# Nanobody design review: T9SS C-terminal target domain-containing protein

The target is a bacterial T9SS C-terminal target domain-containing protein.

Target sequence: MLSVKPISENIPNEFQLYQNYPNPFNPSTEIKFSIPNDVHVNIRIYNLTGEEVLTLLDEDKTTGYYSIIFEGSNFASGVYFYKLEAGSFSDVKKMVLIK

Starting nanobody, numbered sequentially along the chain: QVQLQESGGGLVQAGGSLRLSCAASGNFSSLYLTGWYRQAPGKERELVASISIFGGTNYADSVKGRFTISRDNAKNTVYLQMNSLKPEDTAVYYCAAEEYKGGVRVWGYRMPADYWGQGTQVTVSS

In silico complex, binder last:
Amino acid sequence: MLSVKPISENIPNEFQLYQNYPNPFNPSTEIKFSIPNDVHVNIRIYNLTGEEVLTLLDEDKTTGYYSIIFEGSNFASGVYFYKLEAGSFSDVKKMVLIK
Amino acid sequence: QVQLQESGGGLVQAGGSLRLSCAASGNFSSLYLTGWYRQAPGKERELVASISIFGGTNYADSVKGRFTISRDNAKNTVYLQMNSLKPEDTAVYYCAAEEYKGGVRVWGYRMPADYWGQGTQVTVSS
């Protein structure tokens, strides 16, 4: 019988938005974040001029550590920003797409 | 589907080295995360090391600096180089993999994998 420790032992203490990896990226990158209590989570992607070009995530999440992949194939090379909004928490990071 | 086959286990004296191999067959390109778990008698299975499709690695604290995980896409194989082995490294080592299915995933070394190998015994004698 094989057992793996339950997910509940992996509970974050605070909201956090991590720097994407890889960065620079071509054409895909992983965005990680943590959610310390149940909340509606939104991740939006913006270009250099501040225009939203994609809503990457917009859903309720329970407590946990999460990741999502941004697929940049249909976007031009350049600087982008990704913003996490979760309740009153908000943070933004820069990422660089180089095709 | 993906099948995982471990090899490279065995008996080694403390301070020695082994290299484990995990060969994947089937749809290897669908695997986001591949890694090694181990289970010693009477203990829970624990994550040892993992490597993502992007090359990012993660290690258990107990093996940092001694073990190195690597990935060879041409051979559809993941390796665990184990140096400076200690008797407490004695366990059955399992290759495991998480398939990428899109959307949001939970991350961390304590999450279940989608595929498992049958295990290979590593025994480190004092």

All structures and binding outcomes here came from a predictive model, and none was measured.

## CDR3 along the target's strands, and neighboring CDR2

The first candidate changed the binder's arginine 105 to lysine. This CDR3 arginine formed a salt bridge with target Glu30 and hydrogen-bonded to Ser67, including backbone to backbone. The calculation disfavored the swap, and the starting design remained the incumbent. No reliable pose emerged. Lysine keeps the charge, so arginine's reach or broader hydrogen-bonding group may have mattered.

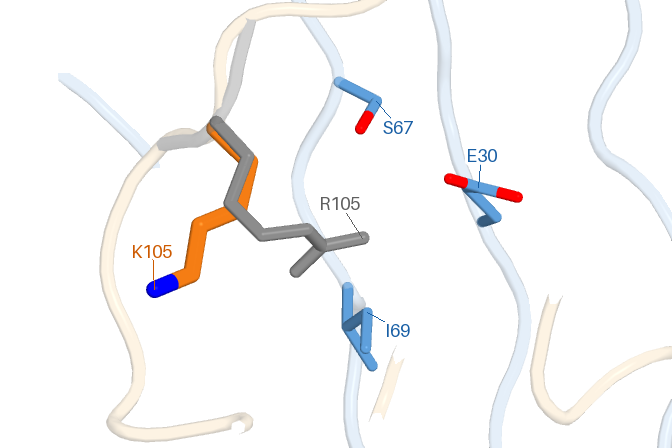
Arginine 105 to lysine near target Glu30, Ser67 and Ile69, with the old side chain gray, the new one orange and target residues blue. In every panel, a dashed line is a polar contact in that particular model; only those that persist from model to model count as bonds in the text.

Next came threonine 57 to serine, at a CDR2 position with no consistent target contact. The calculation was indifferent, and the incumbent stayed. Serine made no lasting contact either, so the lost methyl group apparently contributed little.

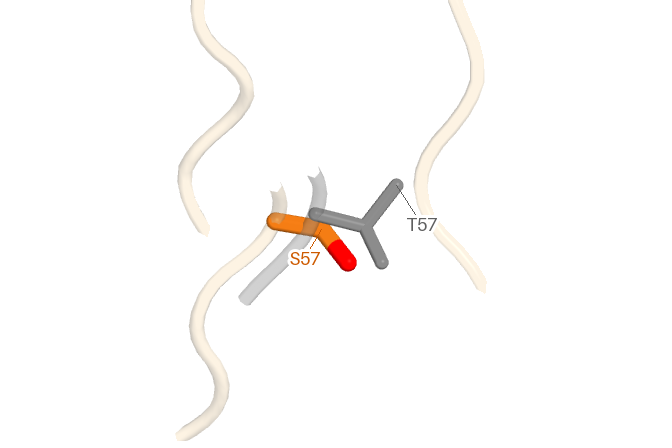
Threonine 57 to serine, with no target residue near enough to draw.

Valine 104 to threonine altered a CDR3 side chain that rested against target Leu57, Tyr66 and Ile68. This candidate was favored and became the incumbent. Thr104 still packed against Leu57 and Ile68, and although it no longer engaged Tyr66, it now touched and hydrogen-bonded to Lys61. Threonine is shaped like valine but carries a hydroxyl, which probably suited a greasy patch with a polar rim.

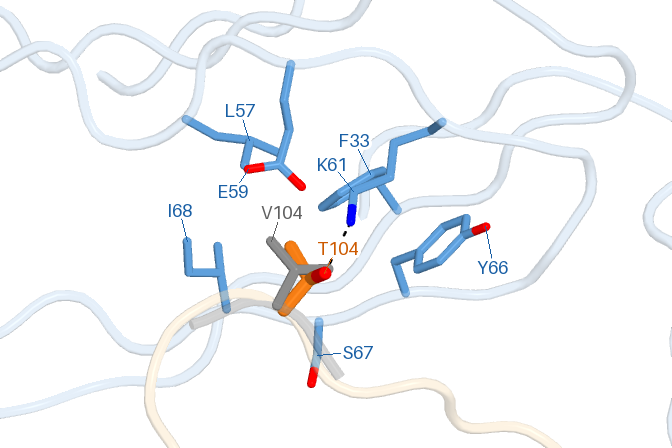
Valine 104 to threonine among target Leu57, Lys61, Tyr66 and Ile68.

Threonine 104 to leucine then replaced that newly installed contact with target Leu57, Lys61 and Ile68. It was disfavored, and threonine was kept. The model could not place the binder confidently. Leucine is larger and has no hydroxyl for Lys61, and either difference could have been responsible.

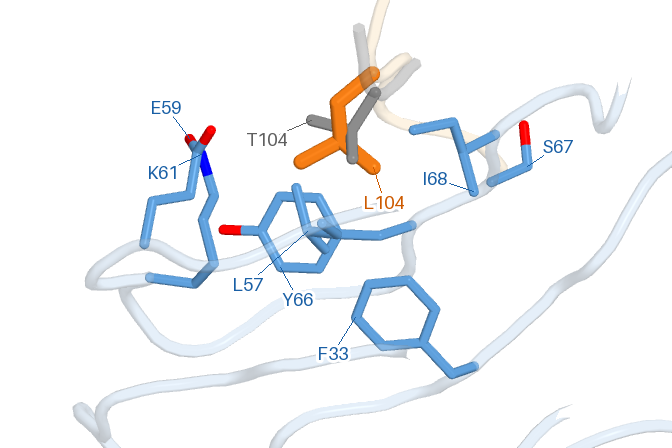
Threonine 104 to leucine beside target Leu57, Lys61 and Ile68.

In CDR2, glycine 56 to asparagine added a side chain where the binder only grazed target Tyr21. The calculation had no real preference, so glycine remained. Asn56 packed against Tyr21, and the binder's Tyr109 picked up target Glu9, but these contacts brought no predicted benefit.

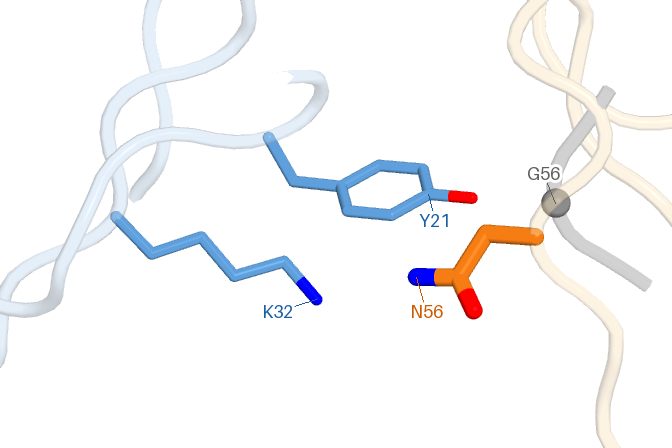
Glycine 56 to asparagine near target Tyr21 and Lys32.

Threonine 104 to aspartate revisited the residue lying against target Leu57 and Ile68 and bonded to Lys61. The calculation strongly disfavored it, leaving the incumbent in place. There was no dependable pose. Aspartate might in principle pair with Lys61, but burying a charge among hydrophobic residues, close to target Glu59, probably cost too much.

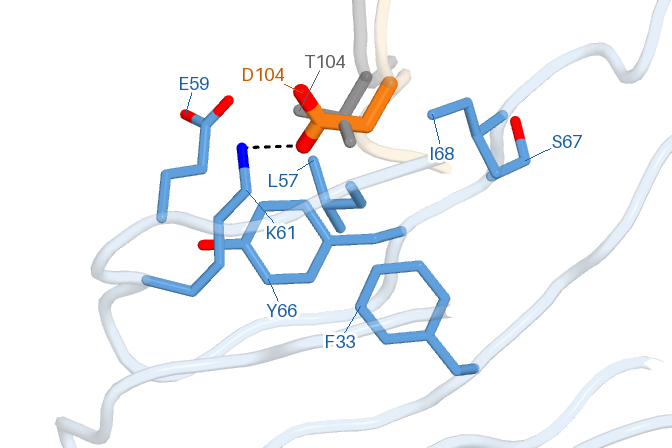
Threonine 104 to aspartate near target Leu57, Glu59, Lys61 and Ile68.

## Aromatic contacts and the patch around Tyr21

One candidate combined isoleucine 53 to leucine, tyrosine 100 to glutamine and tryptophan 107 to tyrosine. Ile53 in CDR2 had no stable contact, and Tyr100 in CDR3 leaned on target Ile69. Trp107, also in CDR3, packed against Tyr18, Lys32, Tyr65, Tyr66 and Ser67 and hydrogen-bonded to the backbone of Tyr65 and Tyr66. The set was heavily disfavored and dropped. No trustworthy pose was found. Shrinking the widely connected tryptophan was a plausible cause, though it was not tested alone.

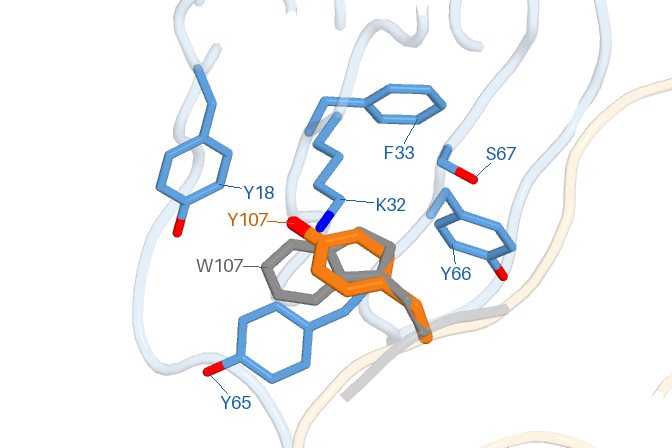
Tryptophan 107 to tyrosine among target Tyr18, Lys32, Tyr65 and Tyr66.

Within CDR3, glycine 103 to threonine accompanied arginine 105 to proline and tryptophan 107 to phenylalanine. Gly103 brushed target Ser67 and Ile68, Arg105 bonded to Glu30 and Ser67, and Trp107 lay against Tyr18, Lys32 and the Tyr65–Ser67 stretch. This combination was disfavored by a wide margin and discarded. Its placement was uncertain. Proline lacks a backbone NH for strand pairing and phenylalanine lacks tryptophan's ring NH, but their effects could not be separated from the glycine swap.

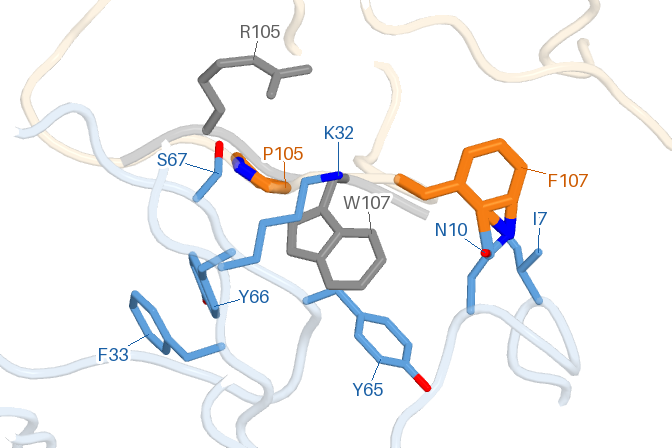
Tryptophan 107 to phenylalanine and arginine 105 to proline near target Lys32, Tyr65, Tyr66 and Ser67.

Tyrosine 32 to leucine, glycine 56 to tryptophan and glycine 103 to isoleucine spanned all the CDRs. Tyr32 in CDR1 packed against and hydrogen-bonded to target Glu30, while Gly56 skimmed Tyr21 and Gly103 skimmed Ser67 and Ile68. The calculation sharply disfavored the candidate, and the incumbent held. The model settled on no pose. Losing the tyrosine hydroxyl or adding bulk at either glycine could have explained this.

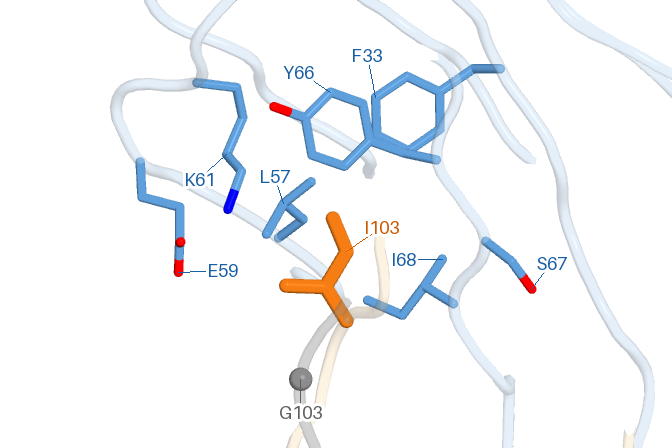
Glycine 103 to isoleucine near target Tyr66, Ser67 and Ile68.

Glycine 56 to glutamate was then tried alone at the light contact with target Tyr21. The swap was favored and joined Thr104 in the incumbent. Glu56 packed against Tyr21 and formed a salt bridge with Lys32, despite lying near the like-charged Glu30. Since asparagine had also reached Tyr21 without benefit, the charge pairing was the likelier source of the gain.

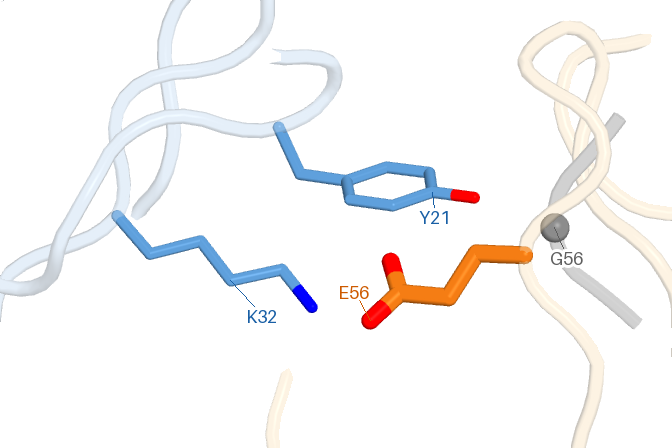
Glycine 56 to glutamate beside target Tyr21 and Lys32.

Tyrosine 32 to aspartate came with isoleucine 53 to valine and glycine 103 to tyrosine. Tyr32 bonded to target Glu30, Ile53 just reached Ile69, and Gly103 lightly met Ser67 and Ile68. Strongly disfavored by the calculation, these swaps were not kept. No convincing pose resulted. Aspartate may have repelled Glu30, or a ring at 103 may have crowded the target's strand.

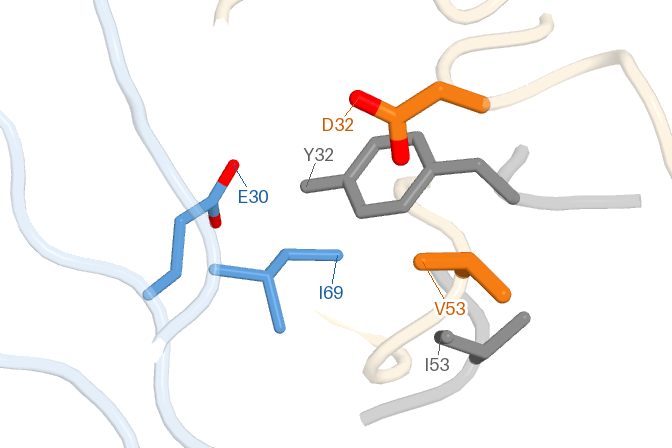
Tyrosine 32 to aspartate and isoleucine 53 to valine near target Glu30 and Ile69.

## The length of CDR3 and the target's N-terminal loop

Tyrosine 100 to lysine replaced the ring resting on target Ile69. The calculation neither favored nor disfavored it, and the incumbent was unchanged. Lys100 held no consistent contact, suggesting that the ring's packing was dispensable.

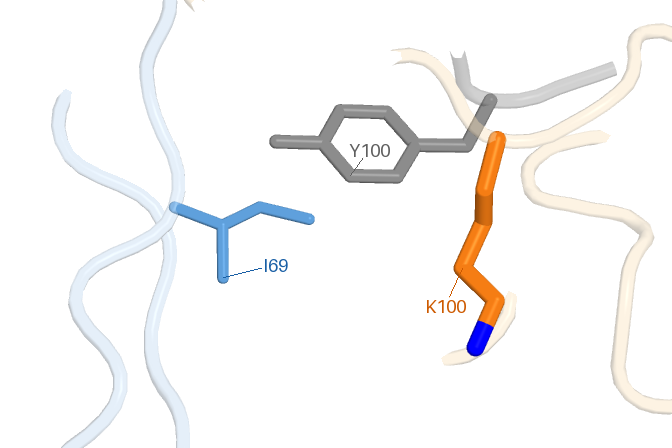
Tyrosine 100 to lysine beside target Ile69.

Further along CDR3, tyrosine 109 to asparagine changed a residue then packed against target Asn10. The result was essentially a tie, so tyrosine stayed. Asn109 made only glancing contact with Asn10, implying that this interaction also carried little weight.

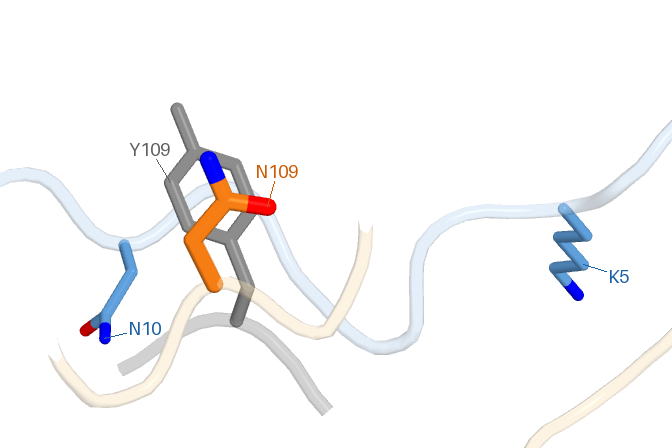
Tyrosine 109 to asparagine near target Lys5 and Asn10.

Another candidate joined tyrosine 32 to serine, arginine 105 to lysine and valine 106 to glutamine. Tyr32 and Arg105 both engaged target Glu30, Arg105 also paired with the Ser67 backbone, and Val106 sat against Tyr66. The calculation disfavored it by a large margin, and it was set aside. Ser32 lost touch with the target, whereas Lys105 kept the salt bridge and backbone bond and Gln106 still met Tyr66. The missing tyrosine contact may have contributed, but Lys105 had already been disfavored alone, for reasons these contacts did not reveal.

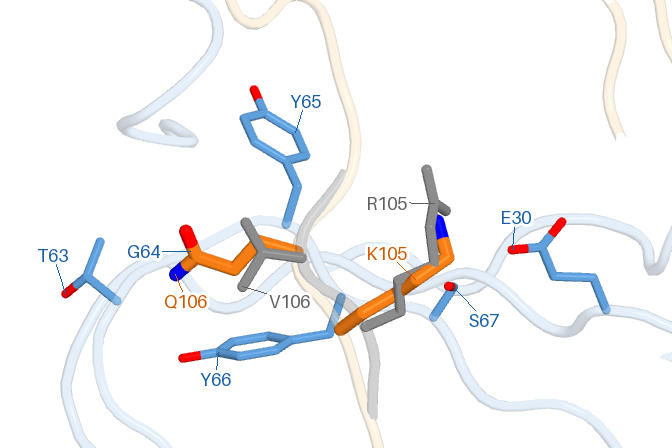
Arginine 105 to lysine and valine 106 to glutamine near target Glu30, Tyr66 and Ser67.

Tyrosine 100 to lysine returned alongside valine 106 to proline and arginine 110 to glutamate, all in CDR3. The old residues packed on target Ile69, packed on Tyr66 and grazed Lys5, respectively. The calculation favored this candidate, and all its swaps entered the incumbent. Glu110 lay against target Lys5 and Ile7 and made a backbone hydrogen bond with Lys5. Pro106 only brushed Tyr65 and Tyr66, and Lys100 had no steady partner. Elsewhere in the binder, Thr104 gained packing on Tyr66 and Tyr109 on Pro6, while Arg105 lost its Glu30 salt bridge.

Removing a positive charge beside Lys5 may have let CDR3 settle against the target's N-terminal loop, and proline may have stiffened CDR3. Neither swap was isolated, although Lys100 alone had been neutral.

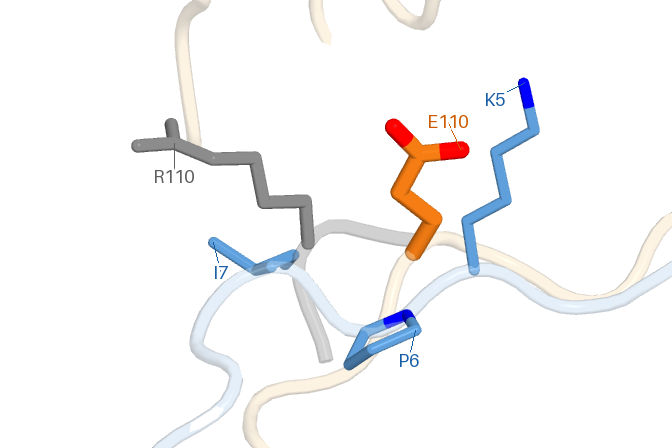
Arginine 110 to glutamate beside target Lys5, Pro6 and Ile7.

Glycine 103 to valine, threonine 104 to isoleucine and glutamate 110 to lysine followed together. Gly103 skimmed target Ser67 and Ile68, Thr104 bonded to Lys61 amid Leu57, Tyr66 and Ile68, and Glu110 engaged Lys5 and Ile7. The combination was strongly disfavored, so the incumbent stood. Val103 only grazed Ser67. Ile104 packed against Phe33, Leu57, Tyr66 and Ile68 but lost Lys61, and Lys110 lost Lys5 and barely reached Ile7. The missing hydrogen bonds and a positive charge near Lys5 were plausible, inseparable causes.

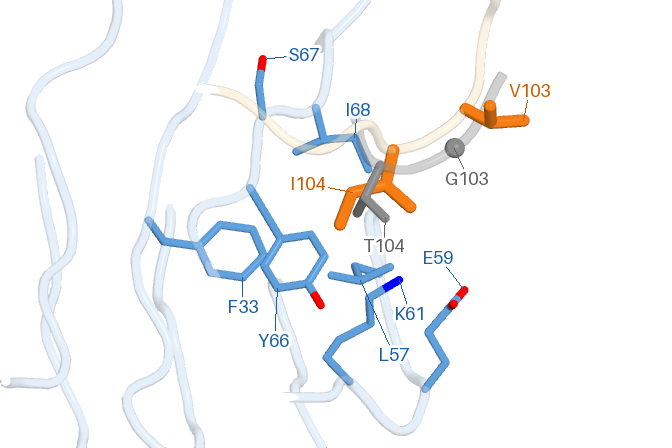
Threonine 104 to isoleucine and glycine 103 to valine near target Phe33, Leu57, Lys61, Ser67 and Ile68.

## The margins of the interface

Threonine 57 to serine was repeated on the current incumbent, where Thr57 still lacked a target partner. Again the calculation showed no preference, and threonine stayed. Ser57 made no stable contact, and the binder's Glu110 lost its packing on target Ile7 at no apparent cost.

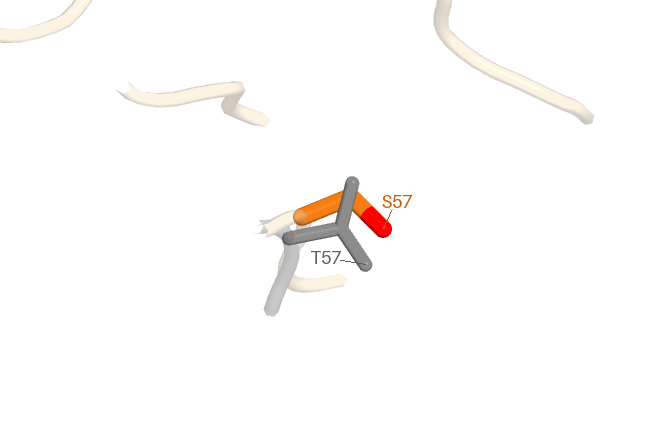
Threonine 57 to serine, with no target residue within drawing range.

Serine 52 to threonine and threonine 57 to serine, both at CDR2 positions without steady contacts, were combined with proline 112 to aspartate, where CDR3 grazed target Val4. This candidate was favored and became the incumbent. Asp112 packed against Val4, Thr52 and Ser57 remained without partners, and Glu110 again lost Ile7. Ser57 alone had been neutral, which pointed toward the other swaps or their combination. A shift in loop shape was possible, but the contacts did not clearly explain the gain.

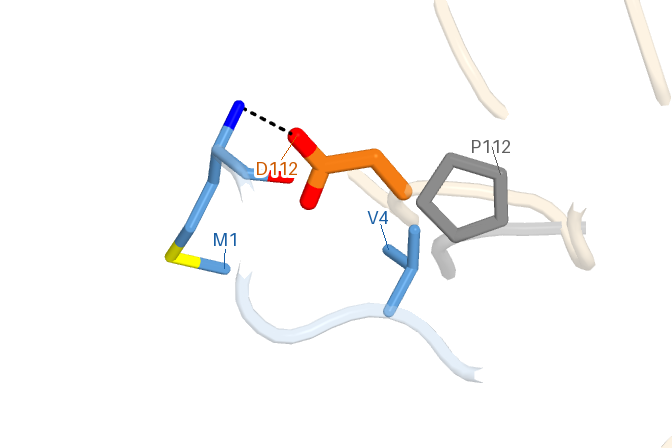
Proline 112 to aspartate near target Met1 and Val4.

## The resulting interface

That candidate was the best overall, carrying Thr52, Glu56, Ser57, Lys100, Thr104, Pro106, Glu110 and Asp112. The calculation strongly favored it over the start, with moderate confidence in its predicted interface.

Final nanobody: QVQLQESGGGLVQAGGSLRLSCAASGNFSSLYLTGWYRQAPGKERELVASITIFGESNYADSVKGRFTISRDNAKNTVYLQMNSLKPEDTAVYYCAAEEKKGGTRPWGYEMDADYWGQGTQVTVSS

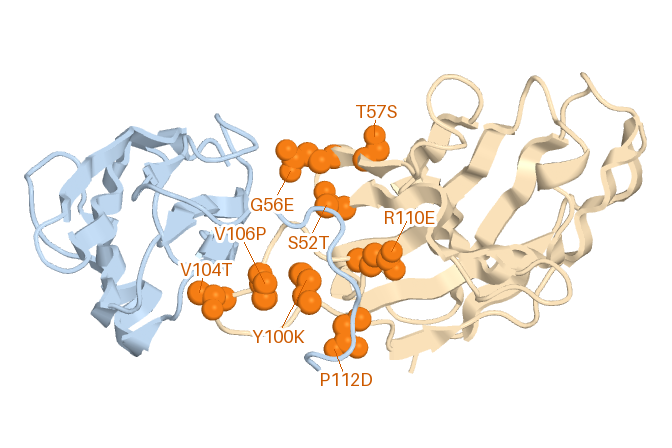
The whole final complex, with the target pale blue, the binder pale orange and side chains that differ from the start as orange spheres.

## What the predictions favor against this target

The predictions favored a CDR3 that hydrogen-bonded to the target's backbone, through Arg105 and Trp107 along Tyr65–Ser67 and through Gly108 and Glu110 along Lys5–Ser8. The binder's Trp107 supplied a broad aromatic contact with target Tyr18, Lys32, Tyr65 and Tyr66. Its Phe54, never varied, covered Tyr21, Pro22, Ser28–Glu30 and Ile69.

The clearest preferences were a small, hydroxyl-bearing side chain at binder position 104, reaching target Lys61 from a hydrophobic patch, and glutamate at 56, pairing with target Lys32. Arginine was preferred to lysine at 105, even though its salt bridge proved dispensable. Acidic residues at 110 and 112, facing the target's N-terminal loop, were favored only within combinations. Binder positions 57, 100 and 109 tolerated the swaps tried, and Lys100 ultimately packed on target Ile69 and formed a salt bridge with Glu71.

The predictions argued against leucine or aspartate at 104. Every candidate that replaced the binder's Tyr32, Gly103 or Trp107 was also strongly disfavored. Those swaps always came in groups, so keeping a hydrogen-bonding aromatic at 32, glycine at 103 and tryptophan at 107 was the cautious reading.